How does a small helical protein grip a surface where long, charged arginines lie beside small polar groups and exposed hydrocarbon? Any polar group it covers loses water and needs a new partner. That was the problem posed by this site on a YdeI/OmpD-associated family protein from Hyphomicrobiales.

The target sequence: MATFEVDMSKVLEFTDPGGFYSWLESHHDIEVSVWVKIHKVKSRLPTVTPEQAIEMALCWGWIDGLRKGFDDCSFLQRYSRRRPNSNWSEINARTVRRLIASGHMRPAGLAAVRRGVERGKWPANVPAISLNSLLATA

The starting design, an 87-residue minibinder: DNEEMREFIKEFIKVLEKILKILEKALSSGSSGLSSSERKMIAALANRIEMMLDALENILKSSEPEKEFKRMMRAFFQFLRFLLANQ

Folding the sequences together gives this model.
Amino acid sequence: MATFEVDMSKVLEFTDPGGFYSWLESHHDIEVSVWVKIHKVKSRLPTVTPEQAIEMALCWGWIDGLRKGFDDCSFLQRYSRRRPNSNWSEINARTVRRLIASGHMRPAGLAAVRRGVERGKWPANVPAISLNSLLATA
Amino acid sequence: DNEEMREFIKEFIKVLEKILKILEKALSSGSSGLSSSERKMIAALANRIEMMLDALENILKSSEPEKEFKRMMRAFFQFLRFLLANQ
């Protein structure tokens, strides 16, 4: 079966969520995707977790995508700009509500939320966020 | 210190929960004393408080609760300024 290959020279690794956040701050609007190598708990290596990384991605209007195994102790997780018409999962929608309240959301992330609500892609069982109340540099 | 800050945050949560109940009661009563504009403002504030309660649960678990609380409060202040400017 044919599989795609990840260009390992373009795979990034972060020991914590702050590193990924800082990378996104510099690259969220000039890159379209990135592969992040994440270490499994059993490796005992410092690593950003998928749970942490998705929160950082959401702040900048990015989302997780394909996951590919790498070895017994690590895997590769793709993060990319959220497409304008993508559906919002309940989990991600509730996460961004919290990130907005905590002040972590950035203008690009708020714009992605705004587009999702305006285009009917927001989950019905999660309260929508008033677009008039989104304050980040709009 | 962090434990003092966490205790303050726990008390703040209790206050926000009480405020939220008051706002929800005002919205659910069908009160003839509220204009459409006032009703929208109260609903926006109640929704924001729900979002903040979720954020505060995570801030309690943070290694830097004071920094995270201050960030949240700055965002809340910006929200309030926006909300009140549209009256």
């Amino acid at each position: 079966m044919a599989t795609f290959e990840v260009d390992m020279s373009k795979v990034l690794e972060f020991t914590d969520p702050g590193g990924f956040y800082s990378w996104l701050e510099s690259h969220h609007d000039i890159e379209v995707s990135v592969w992040v190598k994440i270490h499994k708990v059993k490796s005992r290596l410092p690593t950003v977790t998928p749970e942490q990384a998705i929160e950082m991605a959401l702040c900048w209007g990015w989302i997780d995508g394909l996951r590919k195994g790498f070895d017994d102790c690590s895997f590769l997780q793709r993060y990319s700009r959220r497409r304008p018409n993508s559906n919002w999962s309940e989990i991600n929608a509730r996460t961004v509500r919290r990130l907005i309240a905590s002040g972590h959301m950035r203008p690009a992330g708020l714009a992605a939320v705004r587009r999702g609500v305006e285009r009917g892609k927001w989950p019905a069982n999660v309260p929508a966020i008033s677009l008039n109340s989104l304050l980040a540099t709009a | 210190d962090n434990e003092e800050m966490r205790e303050f945050i726990k008390e703040f949560i209790k206050v926000l929960e009480k405020i939220l109940k008051i706002l929800e009661k005002a919205l659910s009563s069908g009160s003839s004393g509220l204009s459409s504009s006032e009703r929208k403002m109260i609903a926006a504030l109640a929704n924001r408080i729900e979002m903040m309660l979720d954020a505060l649960e995570n801030i309690l678990k943070s290694s830097e609760p004071e920094k995270e609380f201050k960030r949240m409060m700055r965002a809340f202040f910006q929200f309030l300024r926006f909300l009140l400017a549209n009256q």

All structures and binding outcomes here were computational predictions, and none was measured.

## Round 1

We begin with the binder mutations N47D, R48Y, M51S and Q78L. On helix 2, N47 hydrogen-bonded to the target's R97 and A128 backbone, and M51 lay against target R97 and I100. R48, and Q78 on helix 3, only grazed the surface.

According to the prediction, this set made the binder far worse at holding the target. D47, Y48 and S51 all found partners, but M51's packing vanished, as did contacts from binder N58, F79 and F82. No single mutation could be blamed, and the starting design remained the incumbent, our best so far.

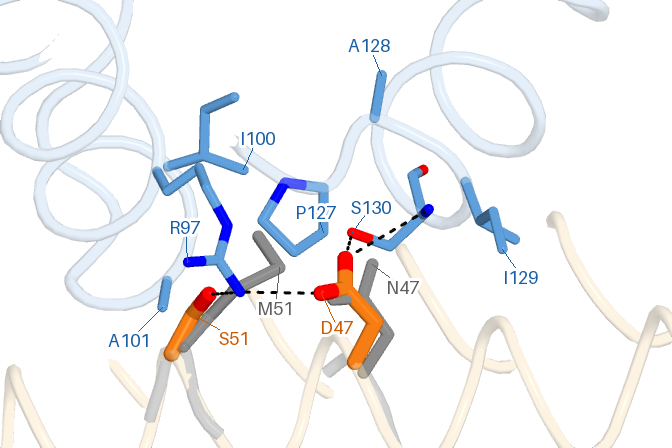
N47D and M51S near target R97, I100 and S130, with old side chains gray, new ones orange and target residues blue. Only one of the repeated predictions is pictured each time, with dashes for its possible hydrogen bonds; the discussion ignores those that don't recur across predictions.

## Round 2

N47D came alone, replacing the amide that bonded to target R97 and A128 with a carboxylate.

With N47D, predicted binding improved, and this became the incumbent. D47 formed a salt bridge with target R97, rested against I129 and S130, and hydrogen-bonded to both the side chain and backbone of S130. A negative charge among those donors probably outweighed the contacts that binder F82 lost.

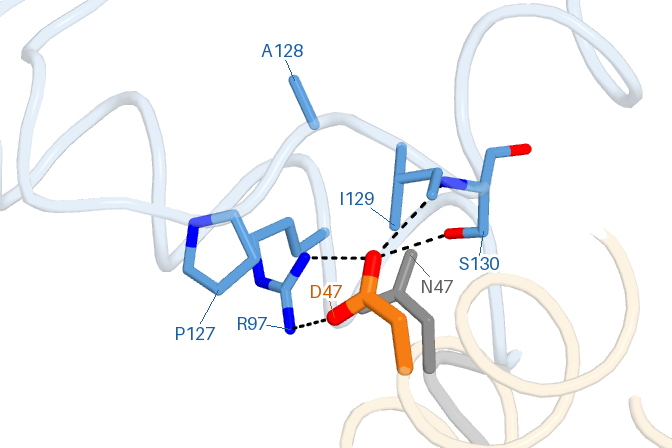
N47D beside target R97, I129 and S130.

## Round 3

Next came A43L, A44H, M51F and E68Q. A43 brushed target I129, A44 sat against I129 and S130, and M51 against R97, I100 and L131. On helix 3, E68 hydrogen-bonded to target H104.

The computed outcome for engagement of the target was a large loss. No reliable pose emerged. Three larger side chains may have crowded the interface, though none was tested separately.

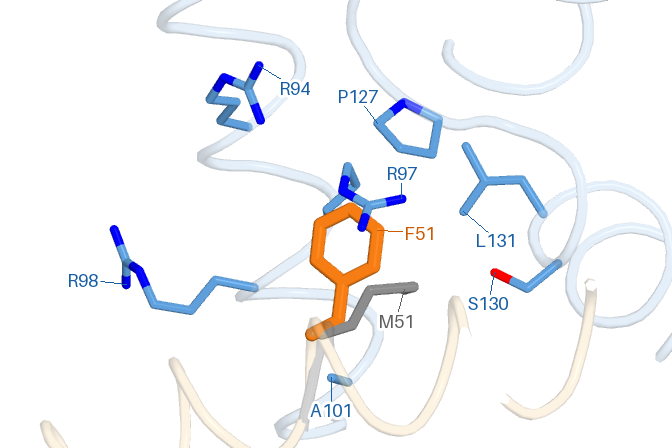
M51F laid onto the incumbent's pose, near target R97, A101 and L131.

## Round 4

Now consider R48Y by itself. The arginine had only skimmed target I100, A101, S130 and L134.

Carrying R48Y, the design was probably no different a binder from the incumbent, and it was set aside. The ring settled against target A101 and S130, while binder D54 and A55 gained contacts with R98 and A101, respectively. The added contact apparently bought little.

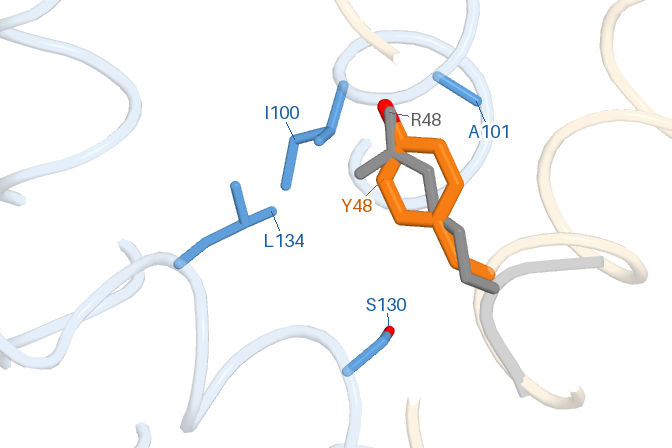
R48Y among target I100, A101, S130 and L134.

## Round 5

R48Y returned with E17K, E38G and F77V. Those three positions, one on each helix, had no lasting target contact, and R48 touched only lightly.

With these four mutations, the design likely ranked above the incumbent as a binder, and all were carried forward. The new contacts were those seen with R48Y alone, so they did not explain the gain. Overall charge or helix packing might have contributed.

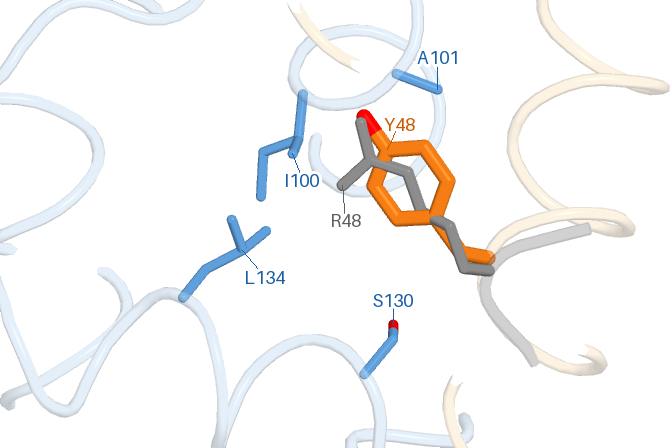
R48Y with target A101, S130 and their neighbors.

## Round 6

N58V put a branched hydrocarbon on helix 2, where asparagine had leaned on target R98.

The modelled interaction roughly matched that of the incumbent, which stayed. Valine leaned on R98 too, suggesting that this contact did not need the amide.

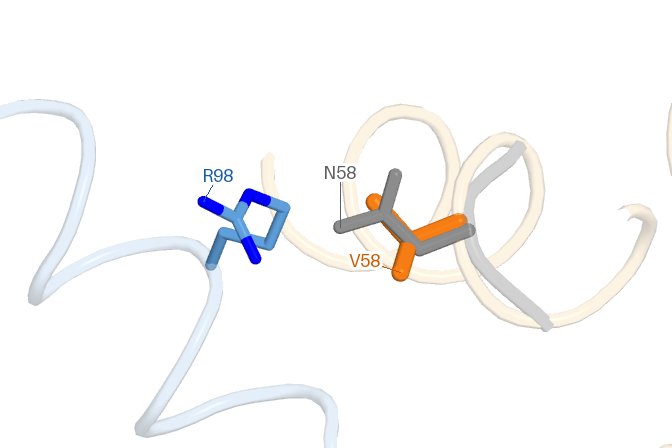
N58V beside target R98.

## Round 7

D54G, N58D, F82Y and N86L came together. D54 had a salt bridge to target R98, which N58 also touched. On helix 3, F82 met target L134, and N86 grazed S133 and A136.

The prediction made this binder worse at holding the target. D58 took over the salt bridge, Y82 added target T137, and L86 made no stable contact. Glycine may have loosened the helix and cost packing on R98, but its effect was not isolated.

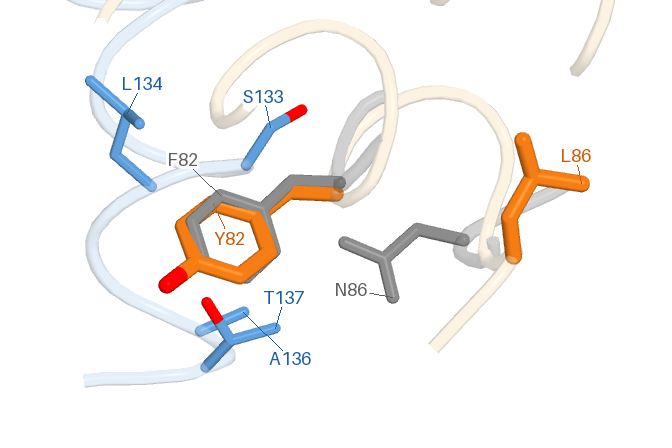
F82Y and N86L near target S133, L134, A136 and T137.

## Round 8

M51K placed a lysine where methionine had nestled against target R97, I100 and A101.

With M51K, predicted binding weakened sharply, and the binder could not be placed with confidence. A positive charge was plausibly unwelcome against hydrocarbon and so near an arginine.

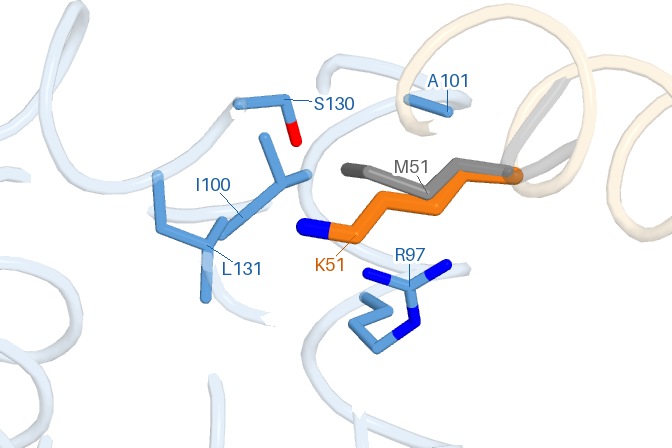
M51K superimposed on the incumbent's pose, near target R97, I100 and A101.

## Round 9

K40R, D47N, A55L and N58E all fell on helix 2. K40 brushed target I129, D47 bonded to R97 and S130, A55 sat against A101 and S102, and N58 touched R98.

The expected result for target engagement was a heavy loss, with no trustworthy pose. Undoing N47D probably contributed, and leucine may have been too large at 55, but the causes could not be separated.

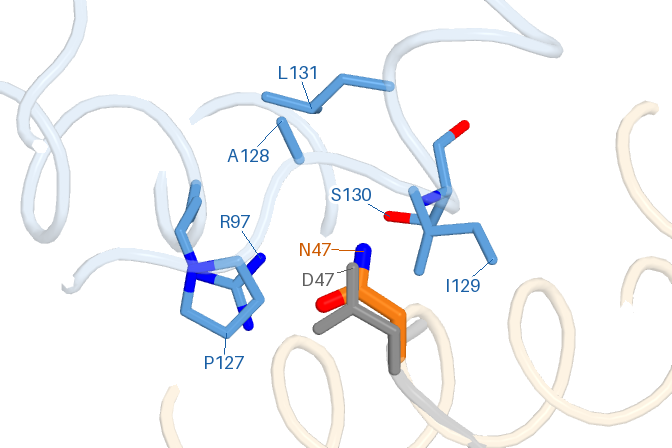
D47N laid onto the incumbent's pose, near target R97, I129 and S130.

## Round 10

N86W put a large ring near the binder's C-terminus, where asparagine had scarcely reached target S133 and A136.

Carrying N86W, the binder was predicted to be about as strong as the incumbent, which was retained. Tryptophan rested on S133, perhaps too peripheral a contact to matter.

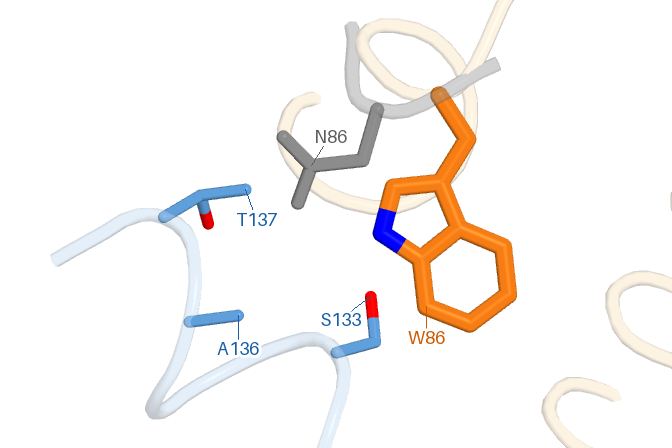
N86W near target S133, A136 and T137.

## Round 11

M51L exchanged one hydrophobic side chain for another at the contact with target R97, I100 and A101.

With M51L, the design likely ranked far below the incumbent as a binder. Leucine kept R97 and A101 but lost I100. Binder A44 and Y48 each lost a contact, and D47 lost its bond to the target's S130 backbone. Hydrophobicity alone seemed insufficient: methionine's flexible, unbranched reach may have let its neighbors seat properly.

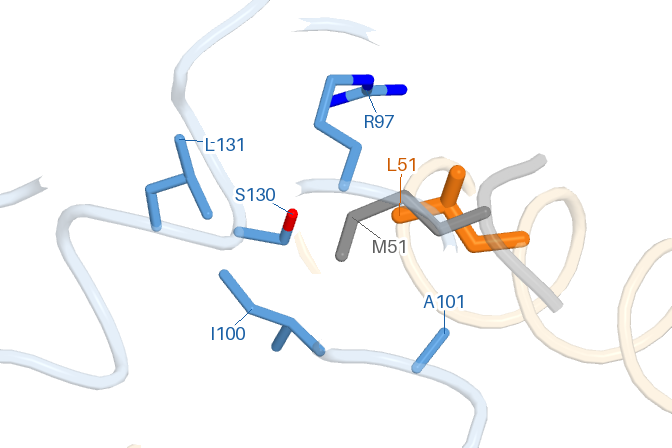
M51L among target R97, I100, A101 and S130.

## Round 12

Here the mutations were K40L, E50D, D54E and A75E. D54 held its salt bridge with target R98. The others made glancing contacts, K40 with target I129, E50 with R97, and A75 with I100, A101 and G103.

The computed interaction was far weaker than the incumbent's, and no dependable pose was found. Burying a glutamate at 75 was one possible cause.

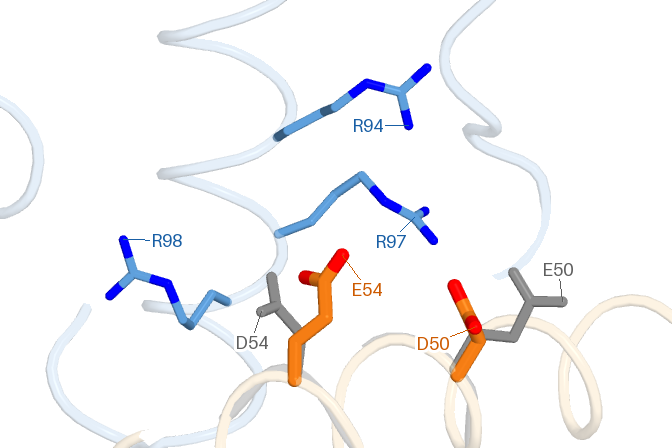
D54E and E50D overlaid on the incumbent's pose, near target R94, R97 and R98.

## Round 13

L20A shortened a helix 1 side chain that had no persistent contact with the target.

According to the prediction, the binder was no better or worse at holding the target, and L20 stayed. The interface apparently did not depend on this leucine.

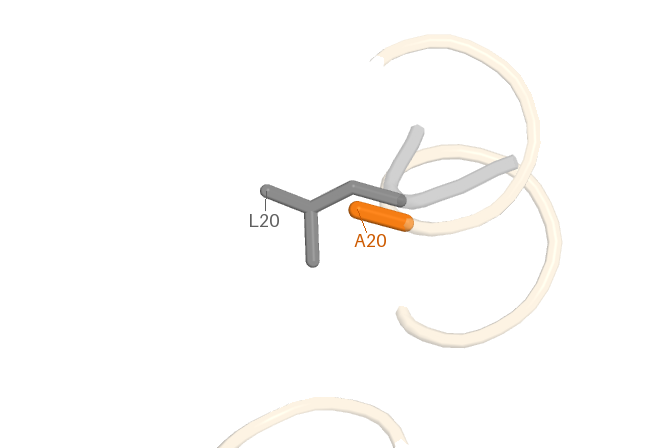
L20A, with no target residue close enough to draw.

## Round 14

K17E, G38S, M51I and D54E came as a group. K17 and G38 lacked regular target contacts, M51 lay against target R97, I100 and A101, and D54 paired with R98.

With these mutations, modelled binding weakened greatly, leaving the pose uncertain. Given the single mutations at 51, branched isoleucine was a reasonable suspect, though the other three could have contributed.

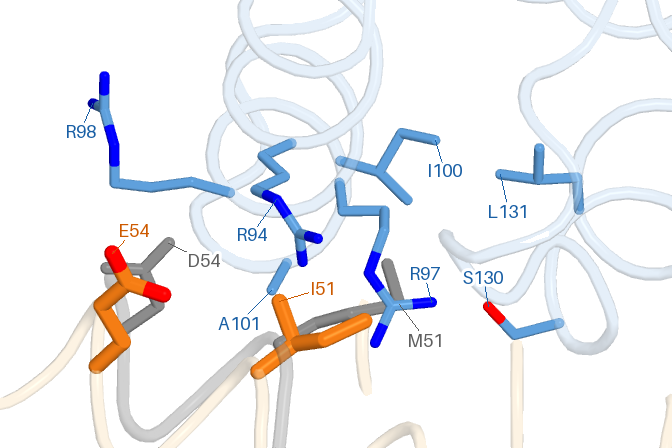
M51I and D54E near target R97, R98, I100 and A101.

## Round 15

A55T added a hydroxyl and a methyl group where helix 2 met target A101 and S102.

The predicted outcome for engagement was a loss. Threonine kept both contacts and even hydrogen-bonded to the target's R98 backbone, but binder M72 lost touch with S102. The extra bulk probably cost more than the bond returned.

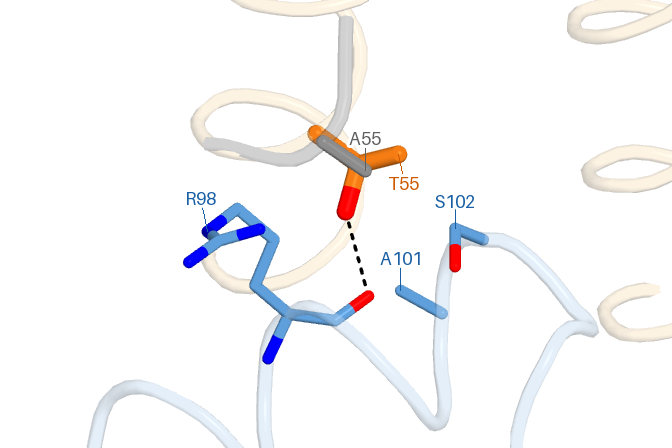
A55T beside target R98, A101 and S102.

## Round 16

Consider D54M, E68Q, R71Y and F82L. D54 paired with target R98, E68 bonded to H104, R71 lay along S102, G103 and H104, and F82 touched L134.

Carrying these, the design was probably a much weaker binder than the incumbent. No convincing pose remained to explain why, although altering three charged contact residues at once may have removed too much polar complementarity.

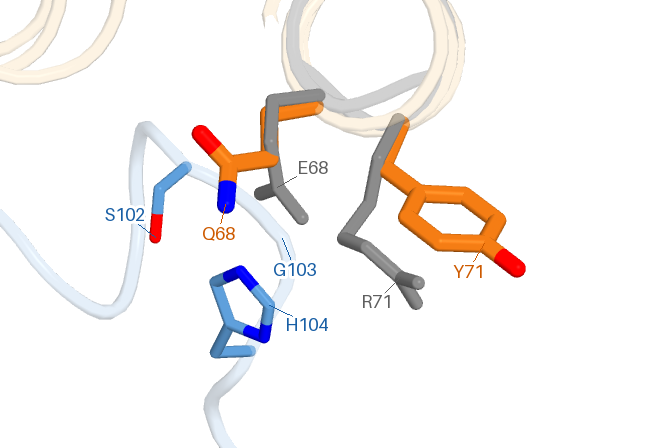
R71Y and E68Q laid onto the incumbent's pose, near target S102, G103 and H104.

## The design and the site

The best design was the one from round 5, carrying E17K, E38G, N47D, R48Y and F77V. It was predicted to bind far better than the start, with a confidently modelled interface.

Its sequence: DNEEMREFIKEFIKVLKKILKILEKALSSGSSGLSSSGRKMIAALADYIEMMLDALENILKSSEPEKEFKRMMRAFVQFLRFLLANQ

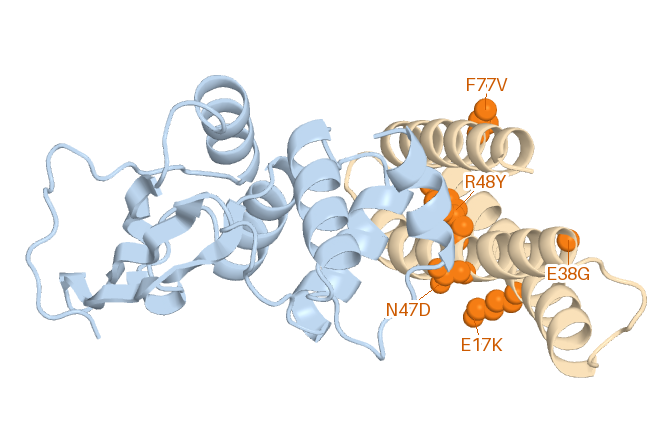
The final complex, with the target pale blue, the binder pale orange and side chains that differ from the start as orange spheres.

So what did this target want? The predictions favored a binder whose helix 2 offered aspartate at 47, for target R97 and S130, and methionine at 51, for R97, I100 and A101. They preferred alanine to threonine at 55, and accepted either asparagine or valine at 58. Tyrosine at 48 belonged to an improvement only in company.

Around that center, binder D54 paired with target R98. On helix 3, E68, R71 and M72 covered target S102 through H104, while aromatic F79 and F82 met L134. None of these was mutated alone, so their individual importance remained uncertain.

The predictions argued against positive charge or branching at 51 and added bulk at 55, and gave no reward for a large ring at 86. They favored side chains matched in charge and shape over ones that simply added contact.